# Residue replacements in a minibinder against an archaeal eL8/eL30/eS12/Gadd45 domain protein

The target was a ribosomal protein eL8/eL30/eS12/Gadd45 domain-containing protein from a Candidatus Woesearchaeota archaeon.

Target sequence: MAKKKVSERAMQIRKLLVANKLVVGAERTVKALRNGKLSEIMVSATCADSTIERLDKYAKFSGVNVKKLRMPSDELGVVCKKPFAISVLGVLKGK

Starting binder sequence: MTIDELTARVERALADGDPRLLDAAYALKRRIFRTVPADDGLPMEEFSPDVRDGWAVFMYVIEQ

Predicted complex (target, then binder):
Amino acid sequence: MAKKKVSERAMQIRKLLVANKLVVGAERTVKALRNGKLSEIMVSATCADSTIERLDKYAKFSGVNVKKLRMPSDELGVVCKKPFAISVLGVLKGK
Amino acid sequence: MTIDELTARVERALADGDPRLLDAAYALKRRIFRTVPADDGLPMEEFSPDVRDGWAVFMYVIEQ
């Protein structure tokens, strides 16, 4: 089941990972969002609705978009090279 | 099966050129994901040796 074709979004995520511009996990992402550090939030296809609602609450005050990925959480974990499923990623603002 | 037993299975499949290598690798990944909570924020160094070793083997396989 190894996938040789990588989606454009997965390639973007890998580039952000290499650049150290990703915050991993819902709690860390909410903290970074509240501190004004994020330009974008991405959630997995399987992210819990309650988590998305919490993110939207803070994101609308900051003008930060929350985008839903087509990838389930277990696939997103593999894309980010982490030994766990990932439901939320925060993208840190540009340098 | 434990993480270490599944890791050994993947390592044997690598050594032997076993066509079931990917199946073994994904079984290992699933086992690791049952152990580590989703959205864990720990750096790689803080995971147990079986998680670290198993993950390294899994990533090696899928990046071939």

None of these binders was made or assayed, and all structures and binding effects were computed.

## 1. P19E

The binder's Pro19 lay in a loop and had no lasting contact with the target. In the P19E mutant, predicted binding was about as strong as in the starting design, which was retained. Glu19 likewise made no steady contact, so its charge presumably had little influence on the interface.

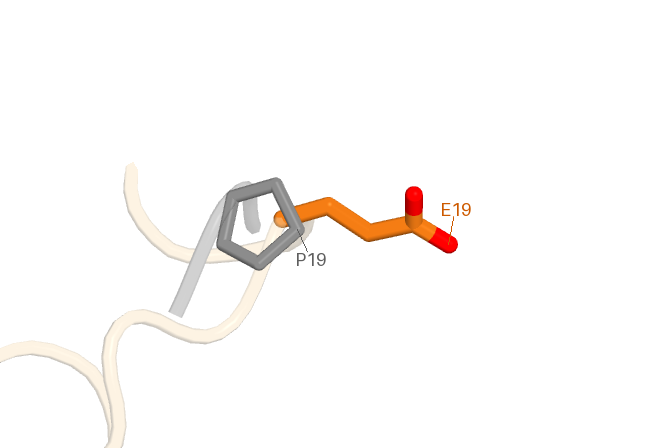
P19E, with the old side chain in gray and the new in orange; target residues, blue in these close-ups, are too distant to appear. Throughout, dashed lines are the polar contacts of just the one model drawn; the text counts only contacts that most of the models share.

## 2. L22G and E63Y

The binder's Leu22, in helix 2, had no steady target contact, while Glu63, in helix 3, formed a salt bridge with the target's Lys81. Together, L22G and E63Y weakened predicted binding and were discarded. Tyr63 packed against Lys81 without pairing with its charge, and the binder's Lys29 gained contact with the target's Val78. Either the lost salt bridge or a helix loosened by glycine could have been responsible.

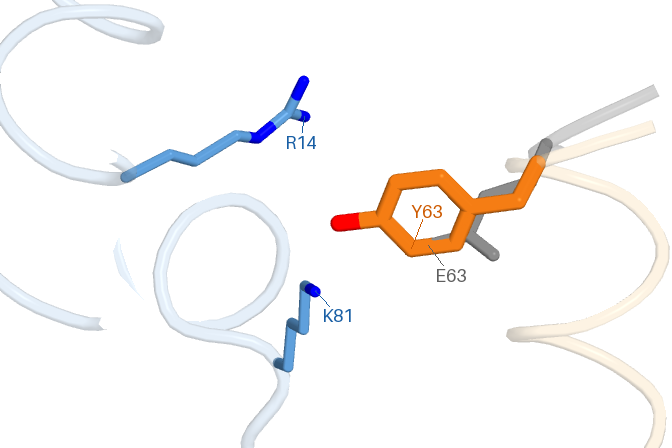
E63Y beside the target's Arg14 and Lys81.

## 3. A38E

The binder's Ala38, in the loop between helices 2 and 3, rested against the target's Ala85. The computed verdict on A38E was an improvement, and this mutant became the best design so far. Glu38 kept that packing and hydrogen-bonded to the target's Ser87, while the neighboring Asp39 gained a hydrogen bond to the target backbone at Ala26. The long, polar side chain probably helped seat the loop.

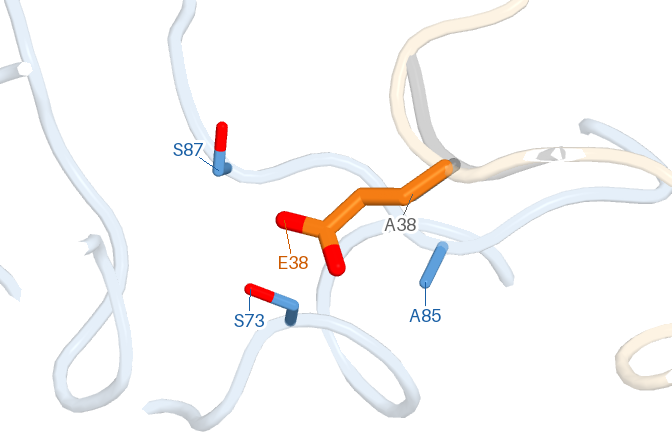
A38E with the target's Ser73, Ala85 and Ser87.

## 4. L42K and V51F

The binder's loop residue Leu42 grazed the target's Arg28 and Phe84, and Val51, in helix 3, packed against the target's Pro83. L42K with V51F was predicted to weaken binding to the target, and neither was kept. Lys42 brushed only Phe84, and Phe51 still met Pro83. The binder's Glu38 moved its hydrogen bond from Ser87 to Ser73, Phe47 left Phe84, and Trp55 lost its bond to the Lys81 backbone. The larger ring may have displaced its neighbors, although L42K could also have contributed.

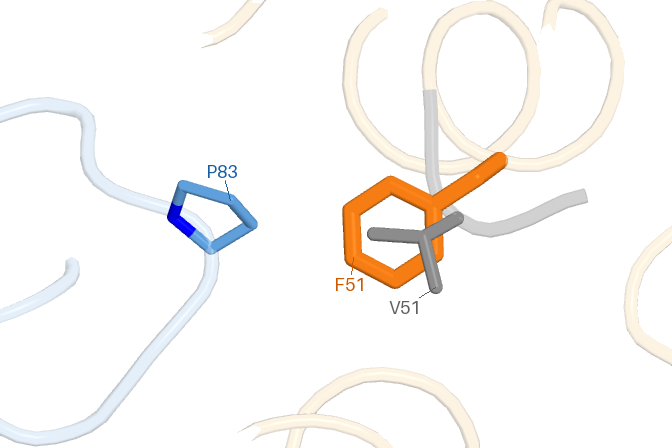
V51F against the target's Pro83.

## 5. E38K and I62L

The binder's Glu38 touched the target's Ala85 and bonded to Ser87, whereas Ile62, in helix 3, scarcely reached the target's Val78. With E38K and I62L, the binder was expected to bind less tightly, so both were dropped. Lys38 retained the packing, but the Ser87 bond and the link from Asp39 to Ala26 disappeared. Leu62 remained marginal. Reversing the gains that came with Glu38 was the likelier cause, though the replacements were not separated.

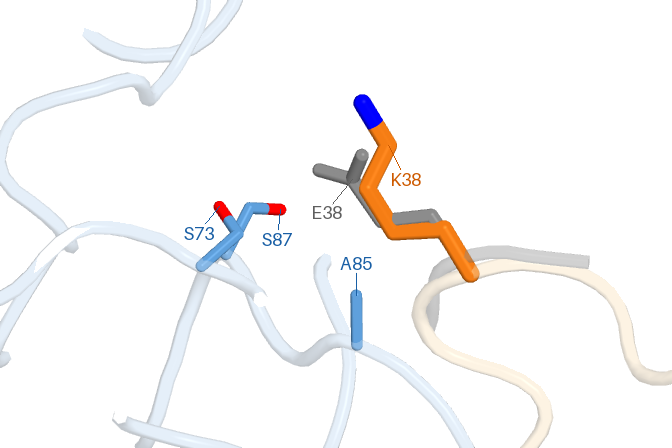
E38K with the target's Ser73, Ala85 and Ser87.

## 6. P37Y

The binder's loop residue Pro37 made only glancing contact with the target's Phe84. In the P37Y mutant, predicted binding was far weaker than in the best design so far, which stood. No reliable bound arrangement emerged. Since proline restricts the backbone, it may have held the following loop residues in position.

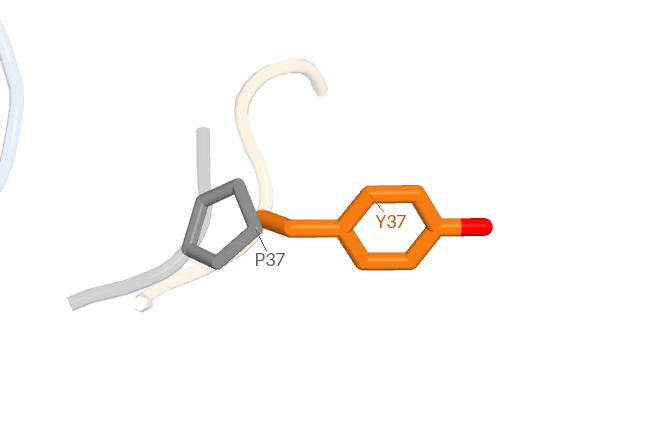
P37Y, with no target residue near enough to be drawn.

## 7. D40L and G41I

The binder's Asp40 packed against the target's Phe84, and the backbone of Gly41 hydrogen-bonded to the target's Arg28. D40L with G41I greatly weakened predicted binding and was rejected. The complex could not be modelled with confidence. Bulk at position 40, or the loss of backbone angles open to glycine at position 41, could have distorted the loop.

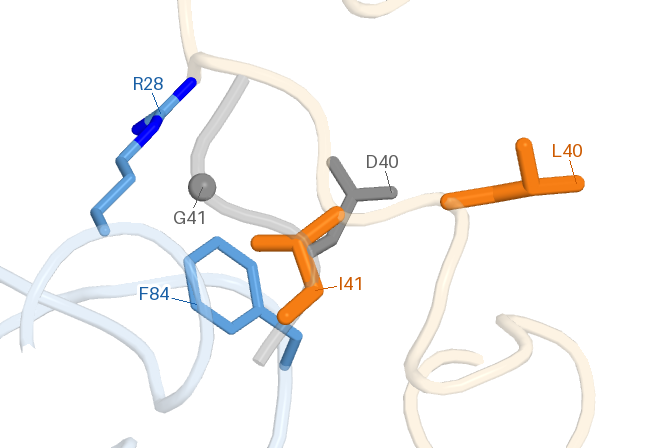
D40L and G41I laid onto the earlier design's pose, with the target's Arg28 and Phe84.

## 8. P37F

Phenylalanine next replaced the binder's Pro37, at the fringe of the target's Phe84. The prediction for P37F was much worse, and proline stayed. Again there was no dependable placement on the target. The agreement with P37Y suggested that the problem was lost rigidity or added aromatic bulk, rather than the tyrosine hydroxyl.

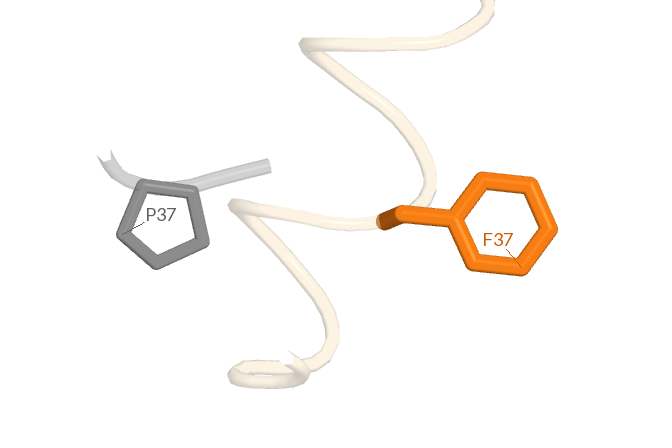
P37F laid onto the earlier design's pose, with no target residue in range.

## 9. D40R

The binder's Asp40, which lay against the target's Phe84, was changed alone. D40R was predicted to weaken binding to the target severely and was not adopted. Arg40 left Phe84 and only brushed the target's Glu27, forming no salt bridge. The long side chain probably fitted this part of the loop poorly.

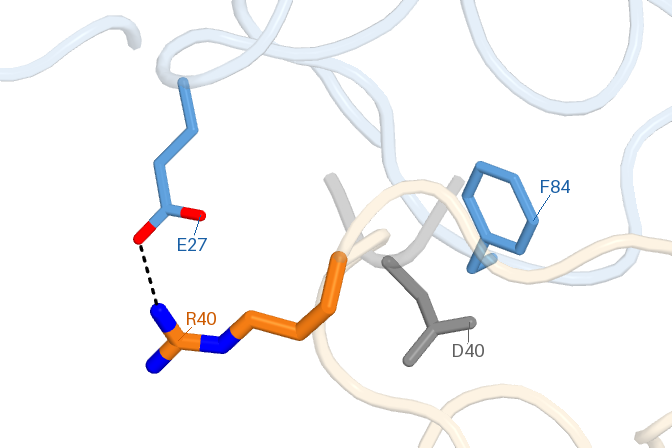
D40R near the target's Glu27 and Phe84.

## 10. E38M and E63I

The binder's Glu38 contacted the target's Ala85 and Ser87, and Glu63 paired with the target's Lys81. With E38M and E63I, the binder was expected to bind far less tightly, and both glutamates were retained. The model gave no trustworthy binding position. Neither hydrophobic side chain could reproduce the polar interaction it replaced, but their separate costs remained unknown.

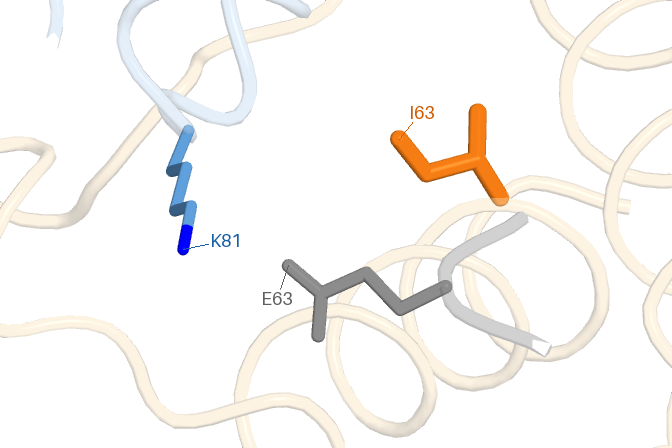
E63I laid onto the earlier design's pose, beside the target's Lys81.

## 11. D39P

The binder's Asp39 packed against the target's Gly25 and Ser87. It hydrogen-bonded to the Ser87 side chain and the backbones of Ala26 and Ser87, while its own backbone paired with that of Ala85. In the D39P mutant, predicted binding was far weaker than in the best design so far, and the change was discarded. Pro39 merely packed on Phe84, which the binder's Asp40 no longer did. Having neither a carboxylate nor a backbone NH, proline was presumably unable to sustain the network.

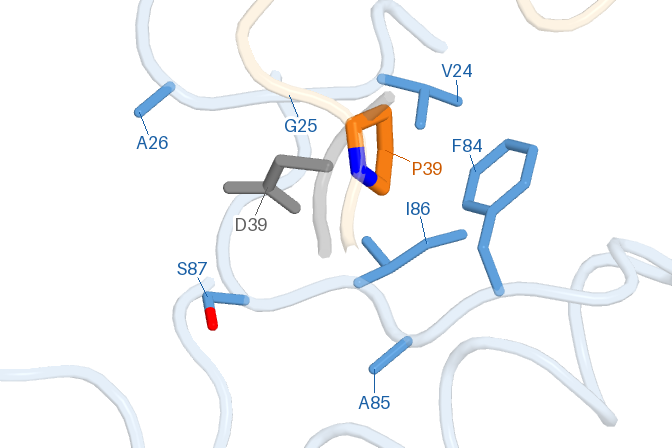
D39P among the target's Val24 to Ala26 and Phe84 to Ser87.

## 12. D39S

Serine was then placed at the binder's position 39, where aspartate bonded to the target's Ala26, Ala85 and Ser87. D39S sharply weakened predicted binding and was set aside. Ser39 packed only on Phe84. The binder's Asp40 moved from Phe84 to Gly25 and bonded to the backbones of Ala26 and Glu27, while Trp55 lost its hydrogen bond to Lys81. The loop appeared to slip, offering another carboxylate to a site that a short hydroxyl could not satisfy.

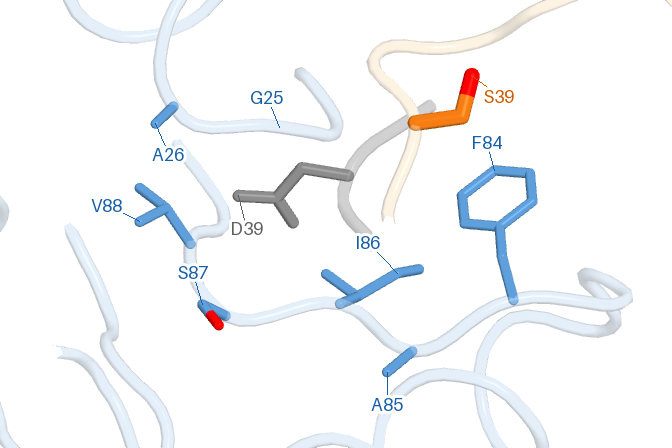
D39S among the target's Gly25, Ala26 and Phe84 to Val88.

## 13. F47Y and M59L

The binder's loop residue Phe47 packed against the target's Pro83 and Phe84, and Met59, in helix 3, lay against the target's Lys81. F47Y with M59L was computed to be better, and this mutant, which retained A38E, became the best design so far. Tyr47 packed only on Pro83, and Leu59 still met Lys81. These contacts did not explain the gain, and neither replacement could be credited alone.

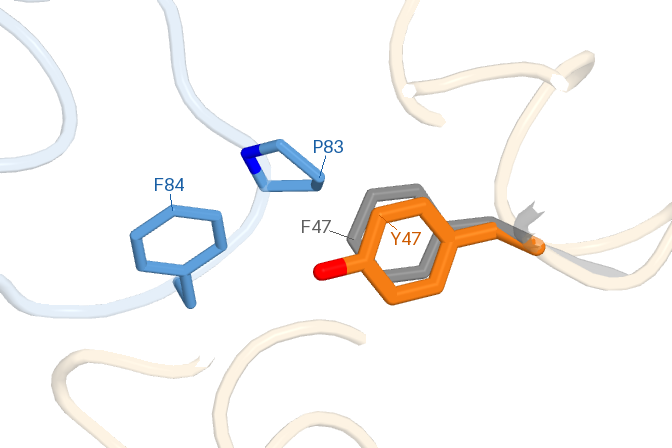
F47Y beside the target's Pro83 and Phe84.

## 14. D40G and D53L

In the updated binder, Asp40 packed on the target's Phe84 and bonded through its backbone to Arg28, while Asp53, in helix 3, had no steady target contact. D40G with D53L left predicted binding to the target essentially unchanged and was not carried forward. Gly40 just grazed Phe84, and Leu53 made no lasting contact. Unless the replacements offset each other, the loop did not need a side chain at position 40.

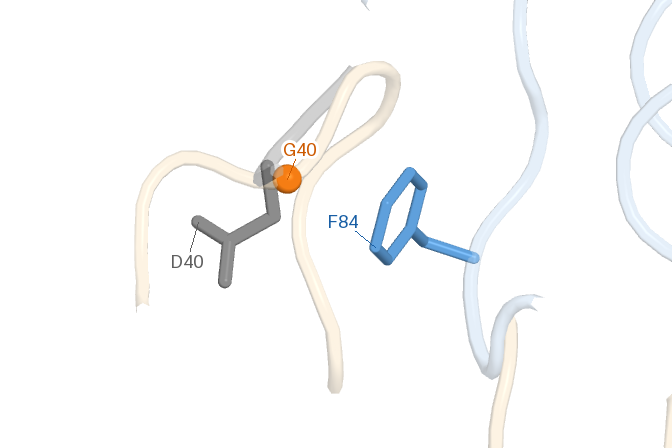
D40G beside the target's Phe84.

## 15. E38D and D39N

The binder's Glu38 now only packed on the target's Ala85, while Asp39 kept its network with Ala26, Ala85 and Ser87. With E38D and D39N, the binder was expected to bind much less tightly, and the pair was rejected. Asp38 scarcely reached Phe84 and Ala85. Asn39 kept the bonds to the Ala85 and Ser87 backbones but lost those to Ala26 and the Ser87 side chain. Both length at position 38 and charge at position 39 may have mattered, despite the conservative chemistry.

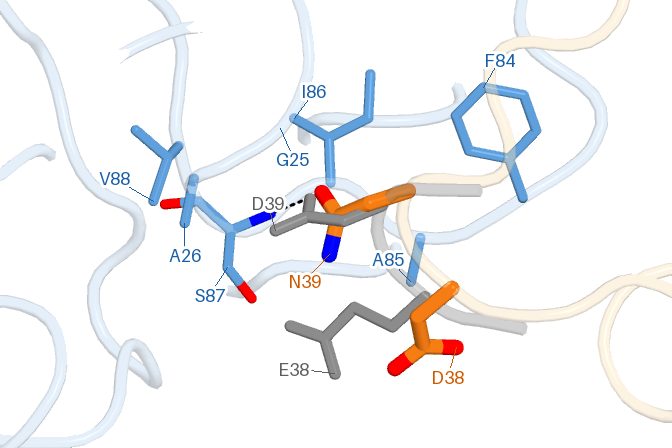
E38D and D39N with the target's Gly25, Ala26 and Phe84 to Val88.

## 16. F33R

The binder's Phe33, in helix 2, packed against the target's Asp74, Pro83, Phe84 and Ala85. In the F33R mutant, predicted binding was weaker than in the best design so far, so phenylalanine remained. Arg33 still touched Phe84 and Ala85, formed a salt bridge with Asp74, and hydrogen-bonded to the backbones of Asp74, Lys82 and Pro83. The binder's Val36 gained contact with Pro83, but Lys29 left Val78. The new bonds probably did not repay the loss of aromatic packing and the cost of stripping water from a charge.

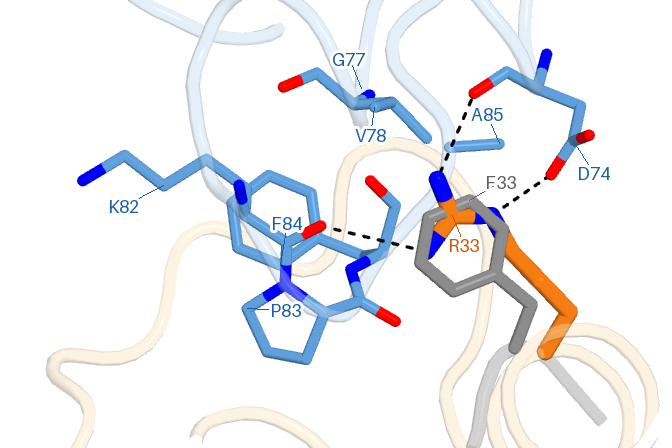
F33R among the target's Asp74, Gly77, Val78 and Lys82 to Ala85.

## 17. K29R

The binder's Lys29, in helix 2, formed a salt bridge with the target's Asp74 and packed on Val78. K29R had no clear effect on predicted binding, and lysine was kept. Arg29 preserved the salt bridge and packed on Asp74 instead of Val78, suggesting that either positive side chain could serve.

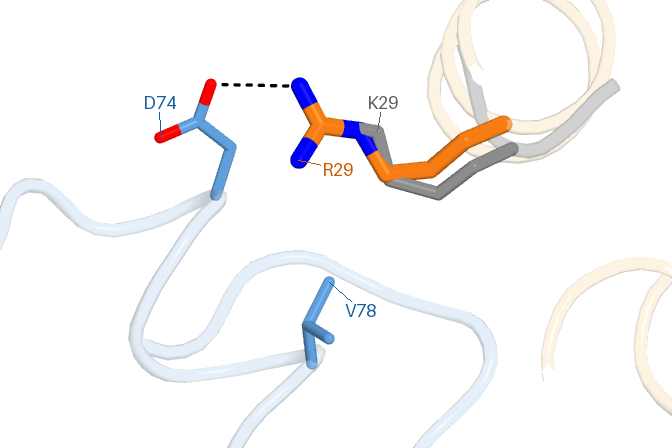
K29R with the target's Asp74 and Val78.

## 18. D40E

The binder's Asp40, which contacted the target's Arg28 and Phe84, was lengthened by one methylene group. The computed result for D40E was far worse, and it was not retained. Glu40 lost the Arg28 bond and only skimmed Phe84. The binder's Val51 left the target's Pro83, although Glu38 gained packing on Ser87. Because the charge was conserved, size was the likelier problem, consistent with arginine's large penalty and the apparent tolerance of glycine.

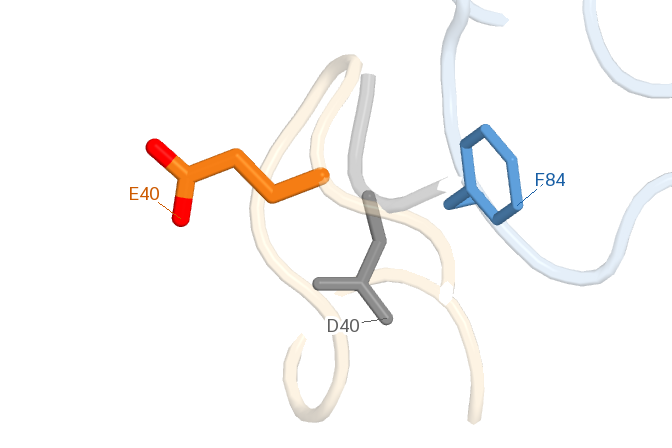
D40E beside the target's Phe84.

## The best design and the preferences of the target

The best design overall carried A38E, F47Y and M59L. It was predicted to bind better than the starting design, with a confidently modelled interface.

Final binder sequence: MTIDELTARVERALADGDPRLLDAAYALKRRIFRTVPEDDGLPMEEYSPDVRDGWAVFLYVIEQ

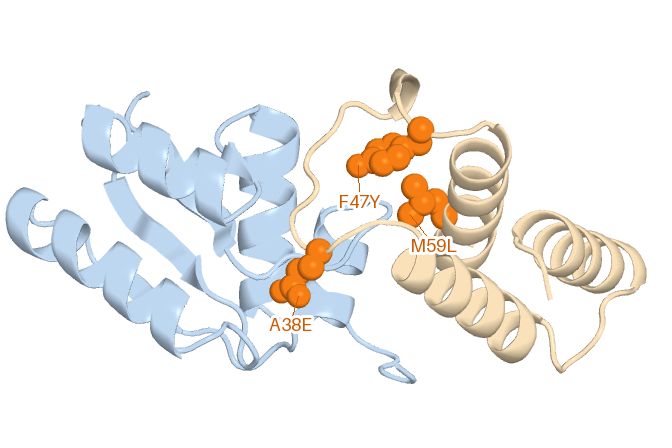
The final complex, with the target in pale blue, the binder in pale orange and the side chains that differ from the start as orange spheres.

The predictions favored a precisely shaped binder loop, with Asp39 bonded to the target's Ala26, Ala85 and Ser87. Around it they favored Pro37, glutamate over alanine at position 38, and a small residue at position 40. Gly41, bonded to the target's Arg28, was best left in place, though it was never replaced alone.

The target's Pro83 and Phe84 formed a hydrophobic patch, covered by the binder's Ile32, Phe33, Val36, Met44, Tyr47, Val51 and Trp55. Here the predictions preferred an aromatic ring to arginine at position 33, and supported Tyr47 together with Leu59, which lay against the target's Lys81. Charge pairs flanked the patch: lysine or arginine at binder position 29 met the target's Asp74, and Glu63 met Lys81, although Glu63 was only changed alongside other residues.

The predictions argued most strongly against replacing the binder's Asp39, putting an aromatic ring at position 37, or enlarging residue 40.